# Design review of a nanobody against a Caminicella sporogenes redox disulfide domain

The binder covered a mostly helical surface of the target, where exposed aromatic and aliphatic side chains lay beside acidic and small polar ones. The target was the hybrid cluster protein-associated redox disulfide domain-containing protein of Caminicella sporogenes, possibly a single domain of it, and the binder was a 124-residue nanobody. Nothing was tested at the bench, so all structures and binding effects here are model predictions.

Target sequence: MRYNKDMTISEIVFSDFKTIEVFKKYGLSCLRCLGAETETLEEIARINEINLNKMIEDLNNVGRENACV

Starting nanobody: DVQLVESGGGLVQPGGSLRLSCAYSGSDFGDARMDWYRQAPGKERELVAGIIILRRSYADSTNYADSVKGRFTISRDSAKNTVYLQMNSLKPEDTAVYYCNAIQLVGLVLEQYWGQGTQVTVSS

Modelled complex:
Amino acid sequence: MRYNKDMTISEIVFSDFKTIEVFKKYGLSCLRCLGAETETLEEIARINEINLNKMIEDLNNVGRENACV
Amino acid sequence: DVQLVESGGGLVQPGGSLRLSCAYSGSDFGDARMDWYRQAPGKERELVAGIIILRRSYADSTNYADSVKGRFTISRDSAKNTVYLQMNSLKPEDTAVYYCNAIQLVGLVLEQYWGQGTQVTVSS
């Protein structure tokens, strides 16, 4: 598992910019994001009623796509 | 907007040391990735070292090019809004213009900024 519940959006995005697409999929765009980039995935999922495990799975699948080269 | 100013370059003998500084400004710098790049005459700009700065973390994540591992150290002083590159055991092949690069995440949009560069010359 590359990503876990205790990581922040910023930490994840700076490790792999393609993860931005996953966060946008879950509605975490700048229209809602006063400080959201600095919250943990667990906090963000709780506040926004997002399935945490599914979001982490989607984040980890971004890395799989890069490995297909 | 973010502004970056590099300093600390100069002429040094092989085996010597230099510390480069990148001062950054902006009202809310927040979380960022700060990188040092270098470009030697006739060569492409290459990544030297990077640091991920997170407001909610006490430990920074760092990375280095293989050619500088063990010799260079990237660090920061958030009270001074400055990122440092400590360069030890310098070699003639380290001669280049060194550039500071910052990437901010603002509402899931990446904003990138470059400094003007500082010359490092390693020569007898």
């Amino acid at each position: 598992m590359r990503y876990n519940k205790d990581m922040t959006i910023s930490e994840i995005v700076f490790s792999d910019f393609k993860t931005i697409e996953v966060f946008k999929k879950y509605g975490l765009s700048c229209l809602r994001c006063l400080g959201a980039e600095t919250e943990t995935l667990e906090e963000i999922a709780r506040i926004n009623e997002i399935n945490l495990n599914k979001m982490i799975e989607d984040l980890n699948n971004v890395g799989r796509e890069n490995a297909c080269v | 907007d973010v502004q970056l100013v590099e300093s600390g370059g100069g002429l040094v003998q092989p085996g010597g040391s230099l510390r480069l500084s990148c001062a950054y400004s902006g009202s809310d710098f927040g979380d960022a990735r700060m990188d040092w790049y270098r470009q030697a005459p006739g060569k492409e700009r290459e990544l030297v070292a990077g640091i991920i700065i997170l407001r909610r973390s006490y430990a920074d994540s760092t990375n280095y090019a293989d050619s500088v591992k063990g010799r260079f150290t990237i660090s920061r002083d958030s009270a001074k809004n400055t990122v440092y590159l400590q360069m030890n055991s310098l070699k003639p092949e380290d001669t280049a213009v060194y550039y500071c690069n910052a990437i901010q995440l603002v509402g899931l949009v990446l904003e990138q900024y470059w400094g003007q560069g500082t010359q490092v010359t390693v020569s007898s």

Numbering is sequential along each chain rather than by an antibody scheme. Mutations and unlabeled residues belong to the binder, and target residues are marked as such. The starting design, which was the first lead, touched the target with all three binding loops (CDRs).

Round 1. p.Arg56Tyr + p.Leu105Phe was predicted to be harmful, and the variant had no reliable bound position. Arg56 in CDR2 had hydrogen-bonded to the backbone of target Thr38 and paired with target Glu43, while Leu105 in CDR3 had sat against target Ser10, Val13, Phe14 and Glu37. The lost charge, crowding by the new ring, or both could have been responsible.

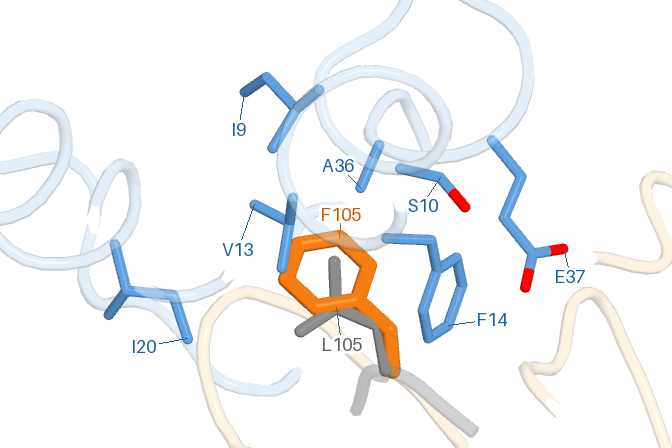
p.Leu105Phe near target Ser10, Val13, Phe14 and Glu37, with the old side chain gray, the new one orange and target residues blue. Throughout, dashed lines are the polar contacts of just the one model drawn; the text goes by what most predictions agree on, which may be fewer bonds.

Round 2. With p.Ile52Leu + p.Leu105Ile + p.Leu108Ile + p.Leu110His, predicted affinity decreased sharply, and the model could not place the binder with confidence. Ile52 had touched target Phe14, Leu108 had covered target Phe23, Leu28 and Ser29, and Leu110 had met target Phe17 and Ile20. Reshaping three aliphatic contacts while making a fourth polar probably spoiled the fit.

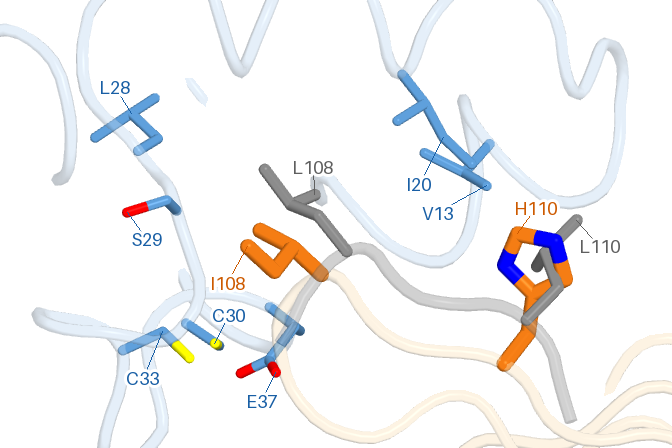
p.Leu108Ile and p.Leu110His, overlaid on the earlier pose, near target Val13, Ile20, Leu28 and Ser29.

Round 3. p.Gln104Tyr + p.Gly107Ile, both in CDR3, was predicted to be harmless but no improvement, so it was not kept. Position 104 only grazed target Phe14 with either side chain. Ile107 exchanged glycine's backbone hydrogen bond to target Glu37 for contact with target Ser29 and Cys30, and Arg56 stopped resting on target Thr38. The gains and losses may have canceled.

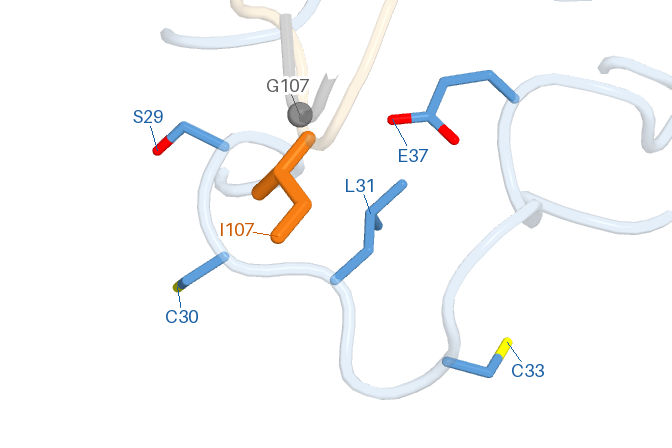
p.Gly107Ile beside target Ser29, Cys30 and Glu37.

Round 4. p.Gly30Arg + p.Gly107Asn was computed to be favorable and became the current lead. Gly30 in CDR1 had made no lasting contact, whereas Arg30 formed a salt bridge with target Glu37. Asn107 lost the backbone bond to that glutamate and merely brushed target Ser29, Cys30 and Leu31. Leu105 also left target Glu37, and Arg56 left target Thr38. The new charge pair was a plausible source of the gain, though it was not tested alone.

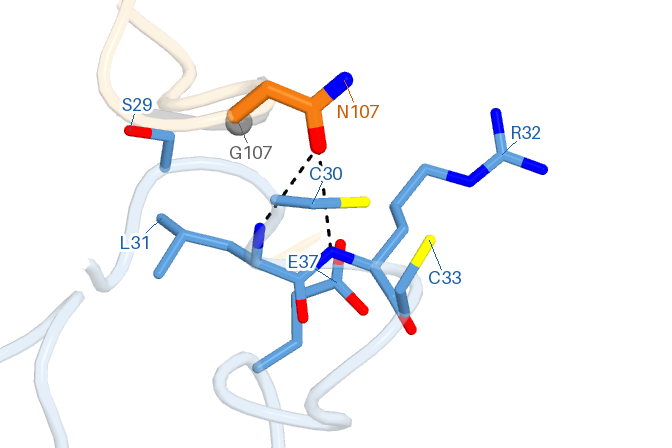
p.Gly107Asn beside target Ser29, Cys30, Leu31 and Glu37.

Round 5. p.Leu54Lys + p.Leu110Ile was expected to hurt. Lys54 in CDR2 kept leucine's contact with target Glu11 and added a salt bridge, while Ile110 still touched target Phe17 and Ile20. The contacts did not explain the decline, but an extra charge pair clearly did not guarantee a better prediction.

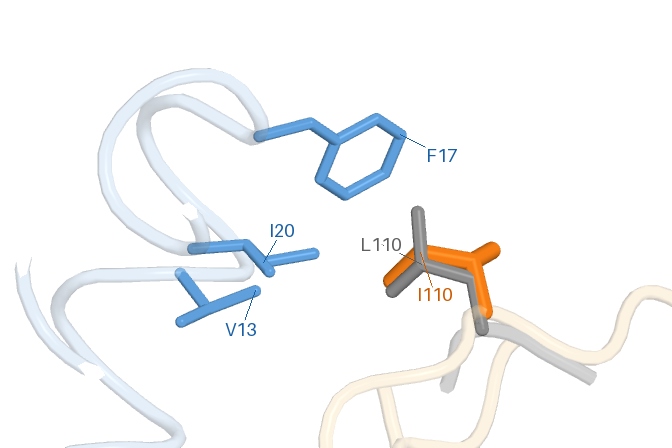
p.Leu110Ile with target Val13, Phe17 and Ile20.

Round 6. Predicted affinity decreased with p.Ile103Leu + p.Leu105Ile. Position 103 in CDR3 stayed on target Phe17, and Ile105 added target Ser10 to its neighbors, target Val13 and Phe14. Elsewhere, Arg30 lost its salt bridge with target Glu37. Moving the side-chain branch points may have shifted how the loops sat, even though hydrophobicity hardly changed.

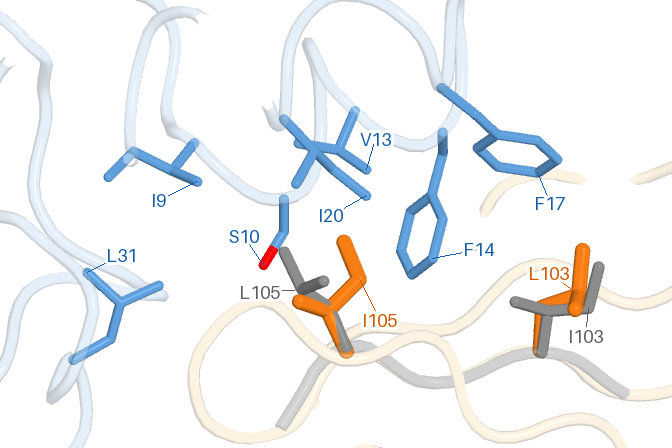
p.Leu105Ile and p.Ile103Leu with target Ser10, Val13, Phe14 and Phe17.

Round 7. p.Arg33Tyr + p.Leu110Ala was computed to be unfavorable. Tyr33 in CDR1 lay against target Phe14 and Phe17, as arginine had, but lost the hydrogen bond to the backbone of target Phe14. Ala110 kept target Phe17 but no longer reached target Ile20, which probably left part of that nonpolar patch uncovered.

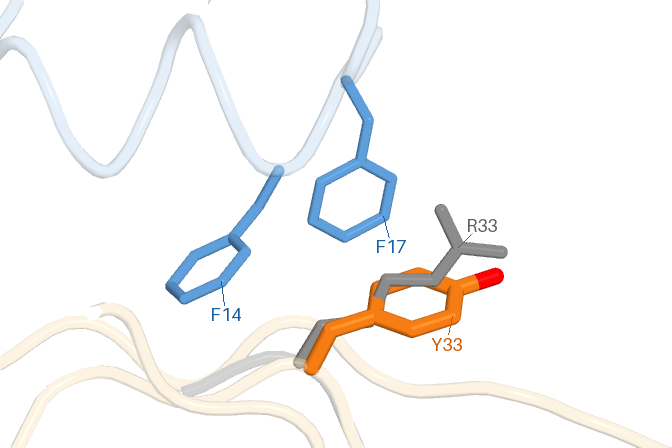
p.Arg33Tyr with target Phe14 and Phe17.

Round 8. p.Leu105Met + p.Asn107Thr left predicted affinity about level, and the current lead stayed. Met105 held target Val13 and Phe14 and extended to target Ile9, suggesting that a flexible nonpolar chain could fit there. Thr107 settled against target Leu31, which asparagine had only skimmed. The loss of Arg30's salt bridge may have offset these additions.

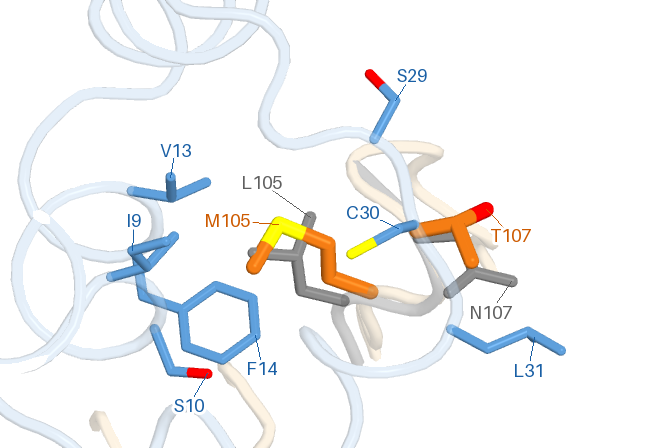
p.Leu105Met and p.Asn107Thr with target Ile9, Val13, Phe14 and Leu31.

Round 9. p.Arg30Ser + p.Asn107Leu was predicted to be harmful. Short, uncharged Ser30 could not replace the salt bridge to target Glu37, and Arg33 lost its backbone bond with target Phe14. Leu107 gained contact with target Leu31 and a backbone bond to target Glu37, and Leu54 reached target Phe14. These gains apparently fell short, consistent with a useful role for Arg30.

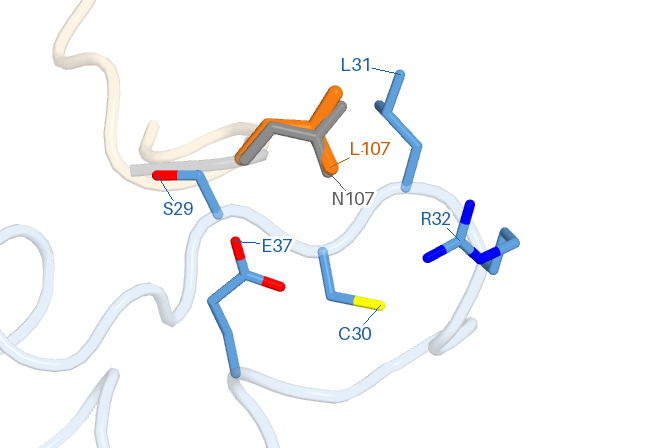
p.Asn107Leu beside target Leu31 and Glu37.

Round 10. Predicted affinity increased with p.Asp28Gly + p.Ala32Tyr, and this CDR1 pair was carried forward in the current lead. Position 28 had no stable target contact before or after, and position 32 remained at the fringe of target Phe14. The contacts offered no explanation, although a change in loop shape or the removal of a negative charge could have contributed.

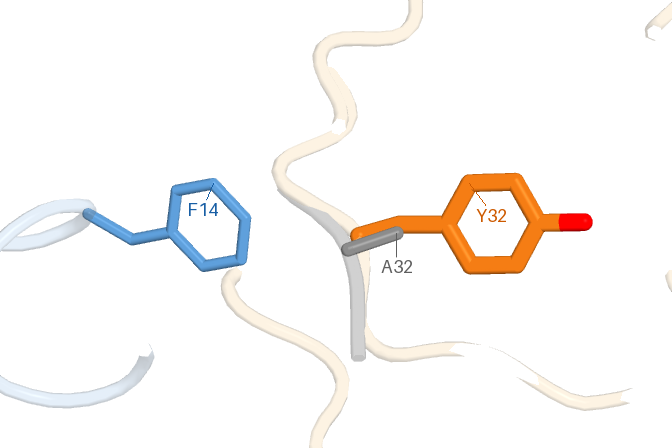
p.Ala32Tyr near target Phe14.

Round 11. p.Phe29Pro + p.Arg55Tyr + p.Ile103Leu + p.Leu105Ile was expected to hurt. Arg55 in CDR2 had formed a salt bridge with target Glu37, which Tyr55 gave up for contact with target Thr38. Positions 29, 103 and 105 kept their partners, and Arg30 gained a backbone bond to target Glu37. The lost charge may have mattered, but the two CDR3 mutations had already been unfavorable together in round 6.

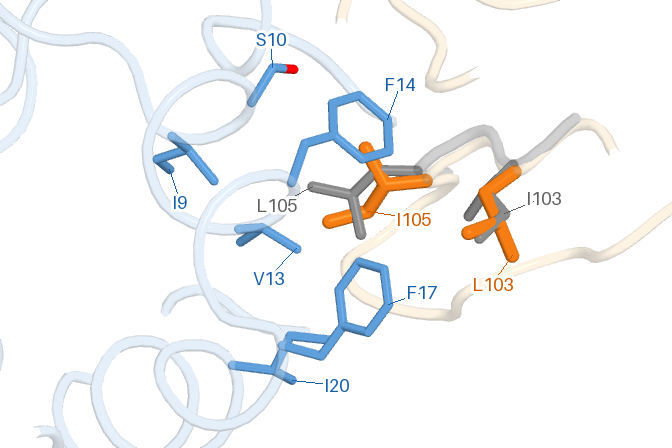
p.Leu105Ile and p.Ile103Leu with target Val13, Phe14 and Phe17.

Round 12. p.Tyr32Ile + p.Ser57Ile was computed to be strongly unfavorable. Ile32, like tyrosine, hardly met target Phe14, and Ile57 in CDR2 just reached target Glu11, where serine had made no lasting contact. The larger changes were around target Glu37, which lost Arg30's salt bridge and the nearby, like-charged Asp31 but gained Leu105 and a backbone bond from Asn107. Leu54 also reached target Phe14. This rearrangement may have been costly, but the contacts did not account for so large a drop.

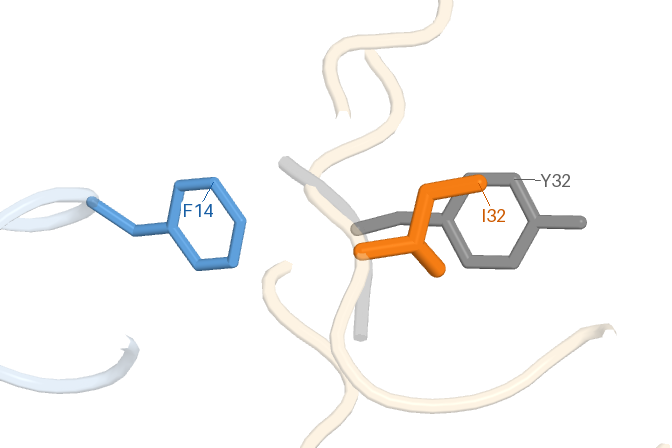
p.Tyr32Ile near target Phe14.

Round 13. p.Tyr32Asp + p.Ile52Lys lowered predicted affinity. Asp32 remained peripheral to target Phe14, while Lys52 in CDR2 kept isoleucine's contact with that ring and added a hydrogen bond to target Ser15. Leu54 gained contact with the ring too. Placing two charges near an aromatic surface may have cost more in lost hydration than the new bond repaid.

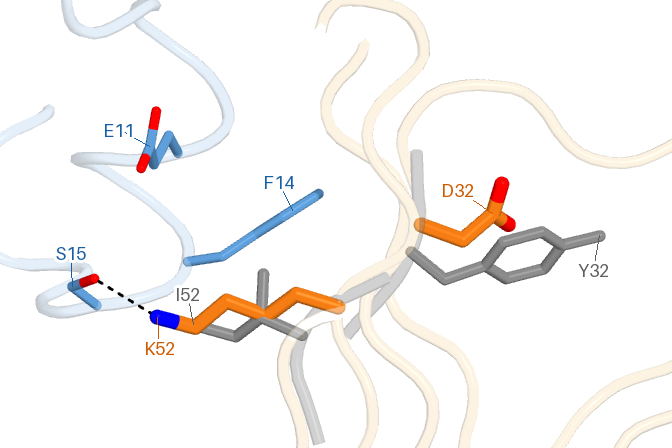
p.Ile52Lys and p.Tyr32Asp with target Phe14 and Ser15.

Round 14. p.Arg56Ser + p.Leu105Val + p.Leu108Phe + p.Leu110Pro was predicted to be very harmful. Ser56 lost arginine's contact with target Thr38 and only skimmed target Thr8 and Glu37, and Arg33 lost its backbone bond with target Phe14. Yet Val105 added target Phe17, Phe108 added target Ile9 and Ile20, Asp31 reached target Phe14, and Pro110 kept leucine's partners. Wider contact did not mean a better fit, perhaps because proline and the larger ring strained CDR3.

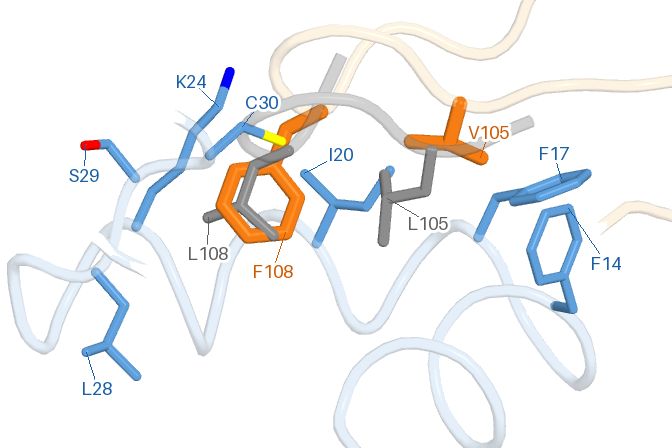
p.Leu108Phe and p.Leu105Val with target Phe14, Phe17, Ile20 and Leu28.

Round 15. Predicted affinity decreased steeply with p.Arg56Glu + p.Leu105Trp, and no dependable complex emerged. Glutamate replaced the arginine that had rested on target Thr38, bringing a negative charge toward an acidic region. Tryptophan was probably too bulky for leucine's place against target Val13 and Phe14. As in round 1, the two effects could not be separated.

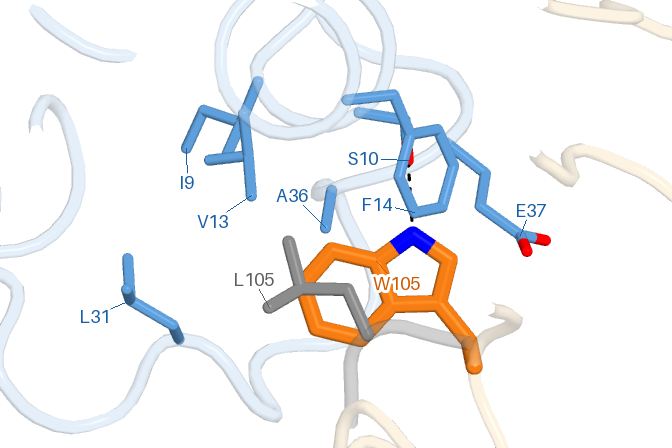
p.Leu105Trp among target Ile9, Val13, Phe14 and Glu37.

Round 16. p.Arg30Asn + p.Arg33Met + p.Ile52Gln + p.Ile103Val was computed to be unfavorable. Asn30 lost the salt bridge to target Glu37, Met33 kept target Phe17 but left target Phe14, and the shorter Val103 only brushed those two rings. Gln52 traded nonpolar contact with target Phe14 for a bond to its backbone. New contacts from Leu54 to target Phe14 and Leu108 to target Leu31 apparently could not make up for these losses.

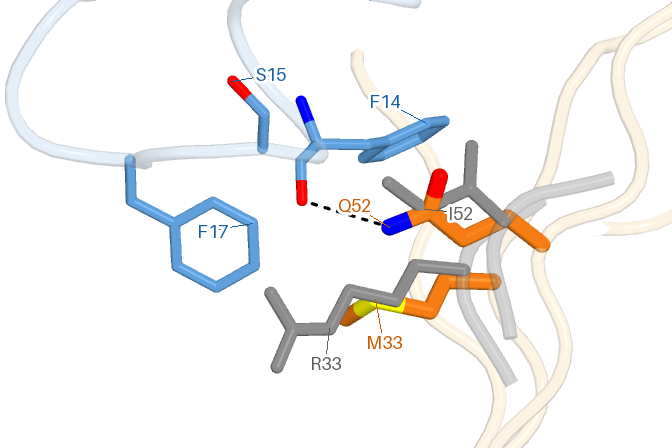
p.Arg33Met and p.Ile52Gln with target Phe14, Ser15 and Phe17.

Round 17. p.Tyr32Ile + p.Arg33Gln + p.Ser57Ile + p.Gln112His was predicted to be helpful and became the current lead. Gln33 stayed against target Phe14 but gave up arginine's backbone bond and its contact with target Phe17, while Ile32 remained marginal. CDR2 engaged more fully: Ile57 lay on target Glu11, Leu54 reached target Phe14, and Arg56 paired with target Glu11 and bonded to the backbone of target Asp6. The same two isoleucines had fared badly in round 12, so the reversal depended on Gln33, His112 or both. Position 112 in CDR3 made no lasting contact, so the smaller, neutral Gln33 seemed the likelier cause.

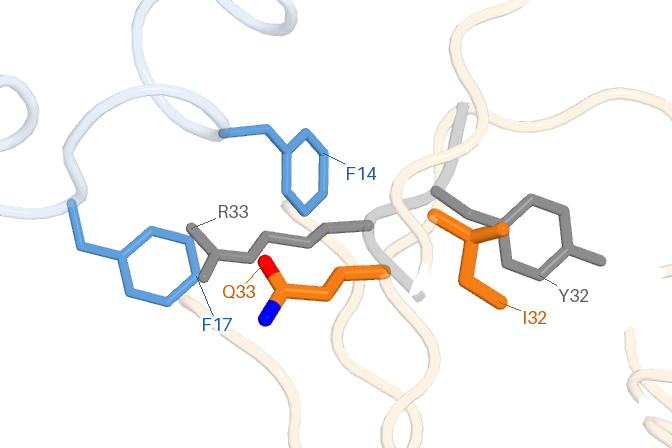
p.Arg33Gln and p.Tyr32Ile with target Phe14 and Phe17.

Round 18. p.Arg55Gln + p.Leu108Arg was expected to hurt badly, and the binder's placement became uncertain. Gln55 lacked the charge that had paired with target Glu37. Arg108 brought a positive charge to where leucine had covered target Phe23, Lys24, Leu28 and Ser29, a largely nonpolar site with a positive charge of its own. Either mutation could have unsettled the complex.

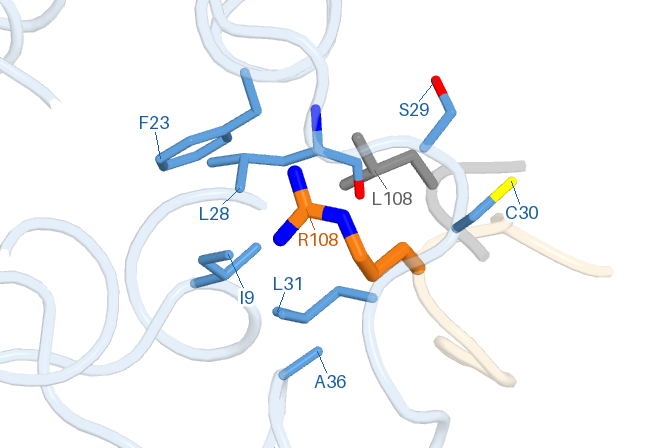
p.Leu108Arg, overlaid on the earlier pose, near target Phe23, Leu28 and Ser29.

The best design was the lead from round 17, with a confidently modeled interface and far higher predicted affinity than the start. It carried p.Asp28Gly + p.Gly30Arg + p.Ala32Ile + p.Arg33Gln + p.Ser57Ile + p.Gly107Asn + p.Gln112His.

Final nanobody: DVQLVESGGGLVQPGGSLRLSCAYSGSGFRDIQMDWYRQAPGKERELVAGIIILRRIYADSTNYADSVKGRFTISRDSAKNTVYLQMNSLKPEDTAVYYCNAIQLVNLVLEHYWGQGTQVTVSS

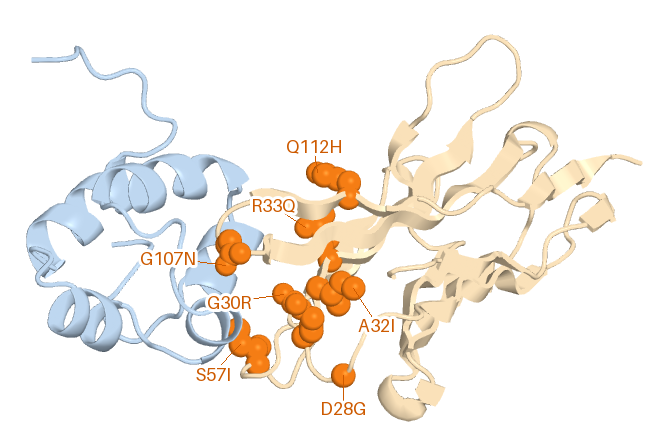
The whole final complex, with the target pale blue, the binder pale orange and side chains that differ from the start as orange spheres.

Because mutations always came in groups, preferences at single positions remain inferences. The predictions favored medium-sized aliphatic side chains on the target's nonpolar surface: Ile103 on target Phe17, Leu105 on target Val13 and Phe14, Leu108 on target Phe23 and Leu28, and Leu110 on target Phe17 and Ile20. Around target Phe14 they favored uncharged Gln33, Ile52 and Leu54. At the acidic edges they favored Arg30 and Arg55 for target Glu37, and Arg56 with Ile57 for target Glu11, while Asp31 kept its hydrogen bond to target Ser10. Position 107 tolerated several side chains.

The predictions argued against aromatic rings at 105 or 108, new charges at 52, 54 or 108, small or polar replacements at 110, and loss of the arginines at 30, 55 and 56. They favored keeping the shape of the hydrophobic CDR3 contacts and varying CDR1 and CDR2 in combination, with positive charge facing the target's glutamates.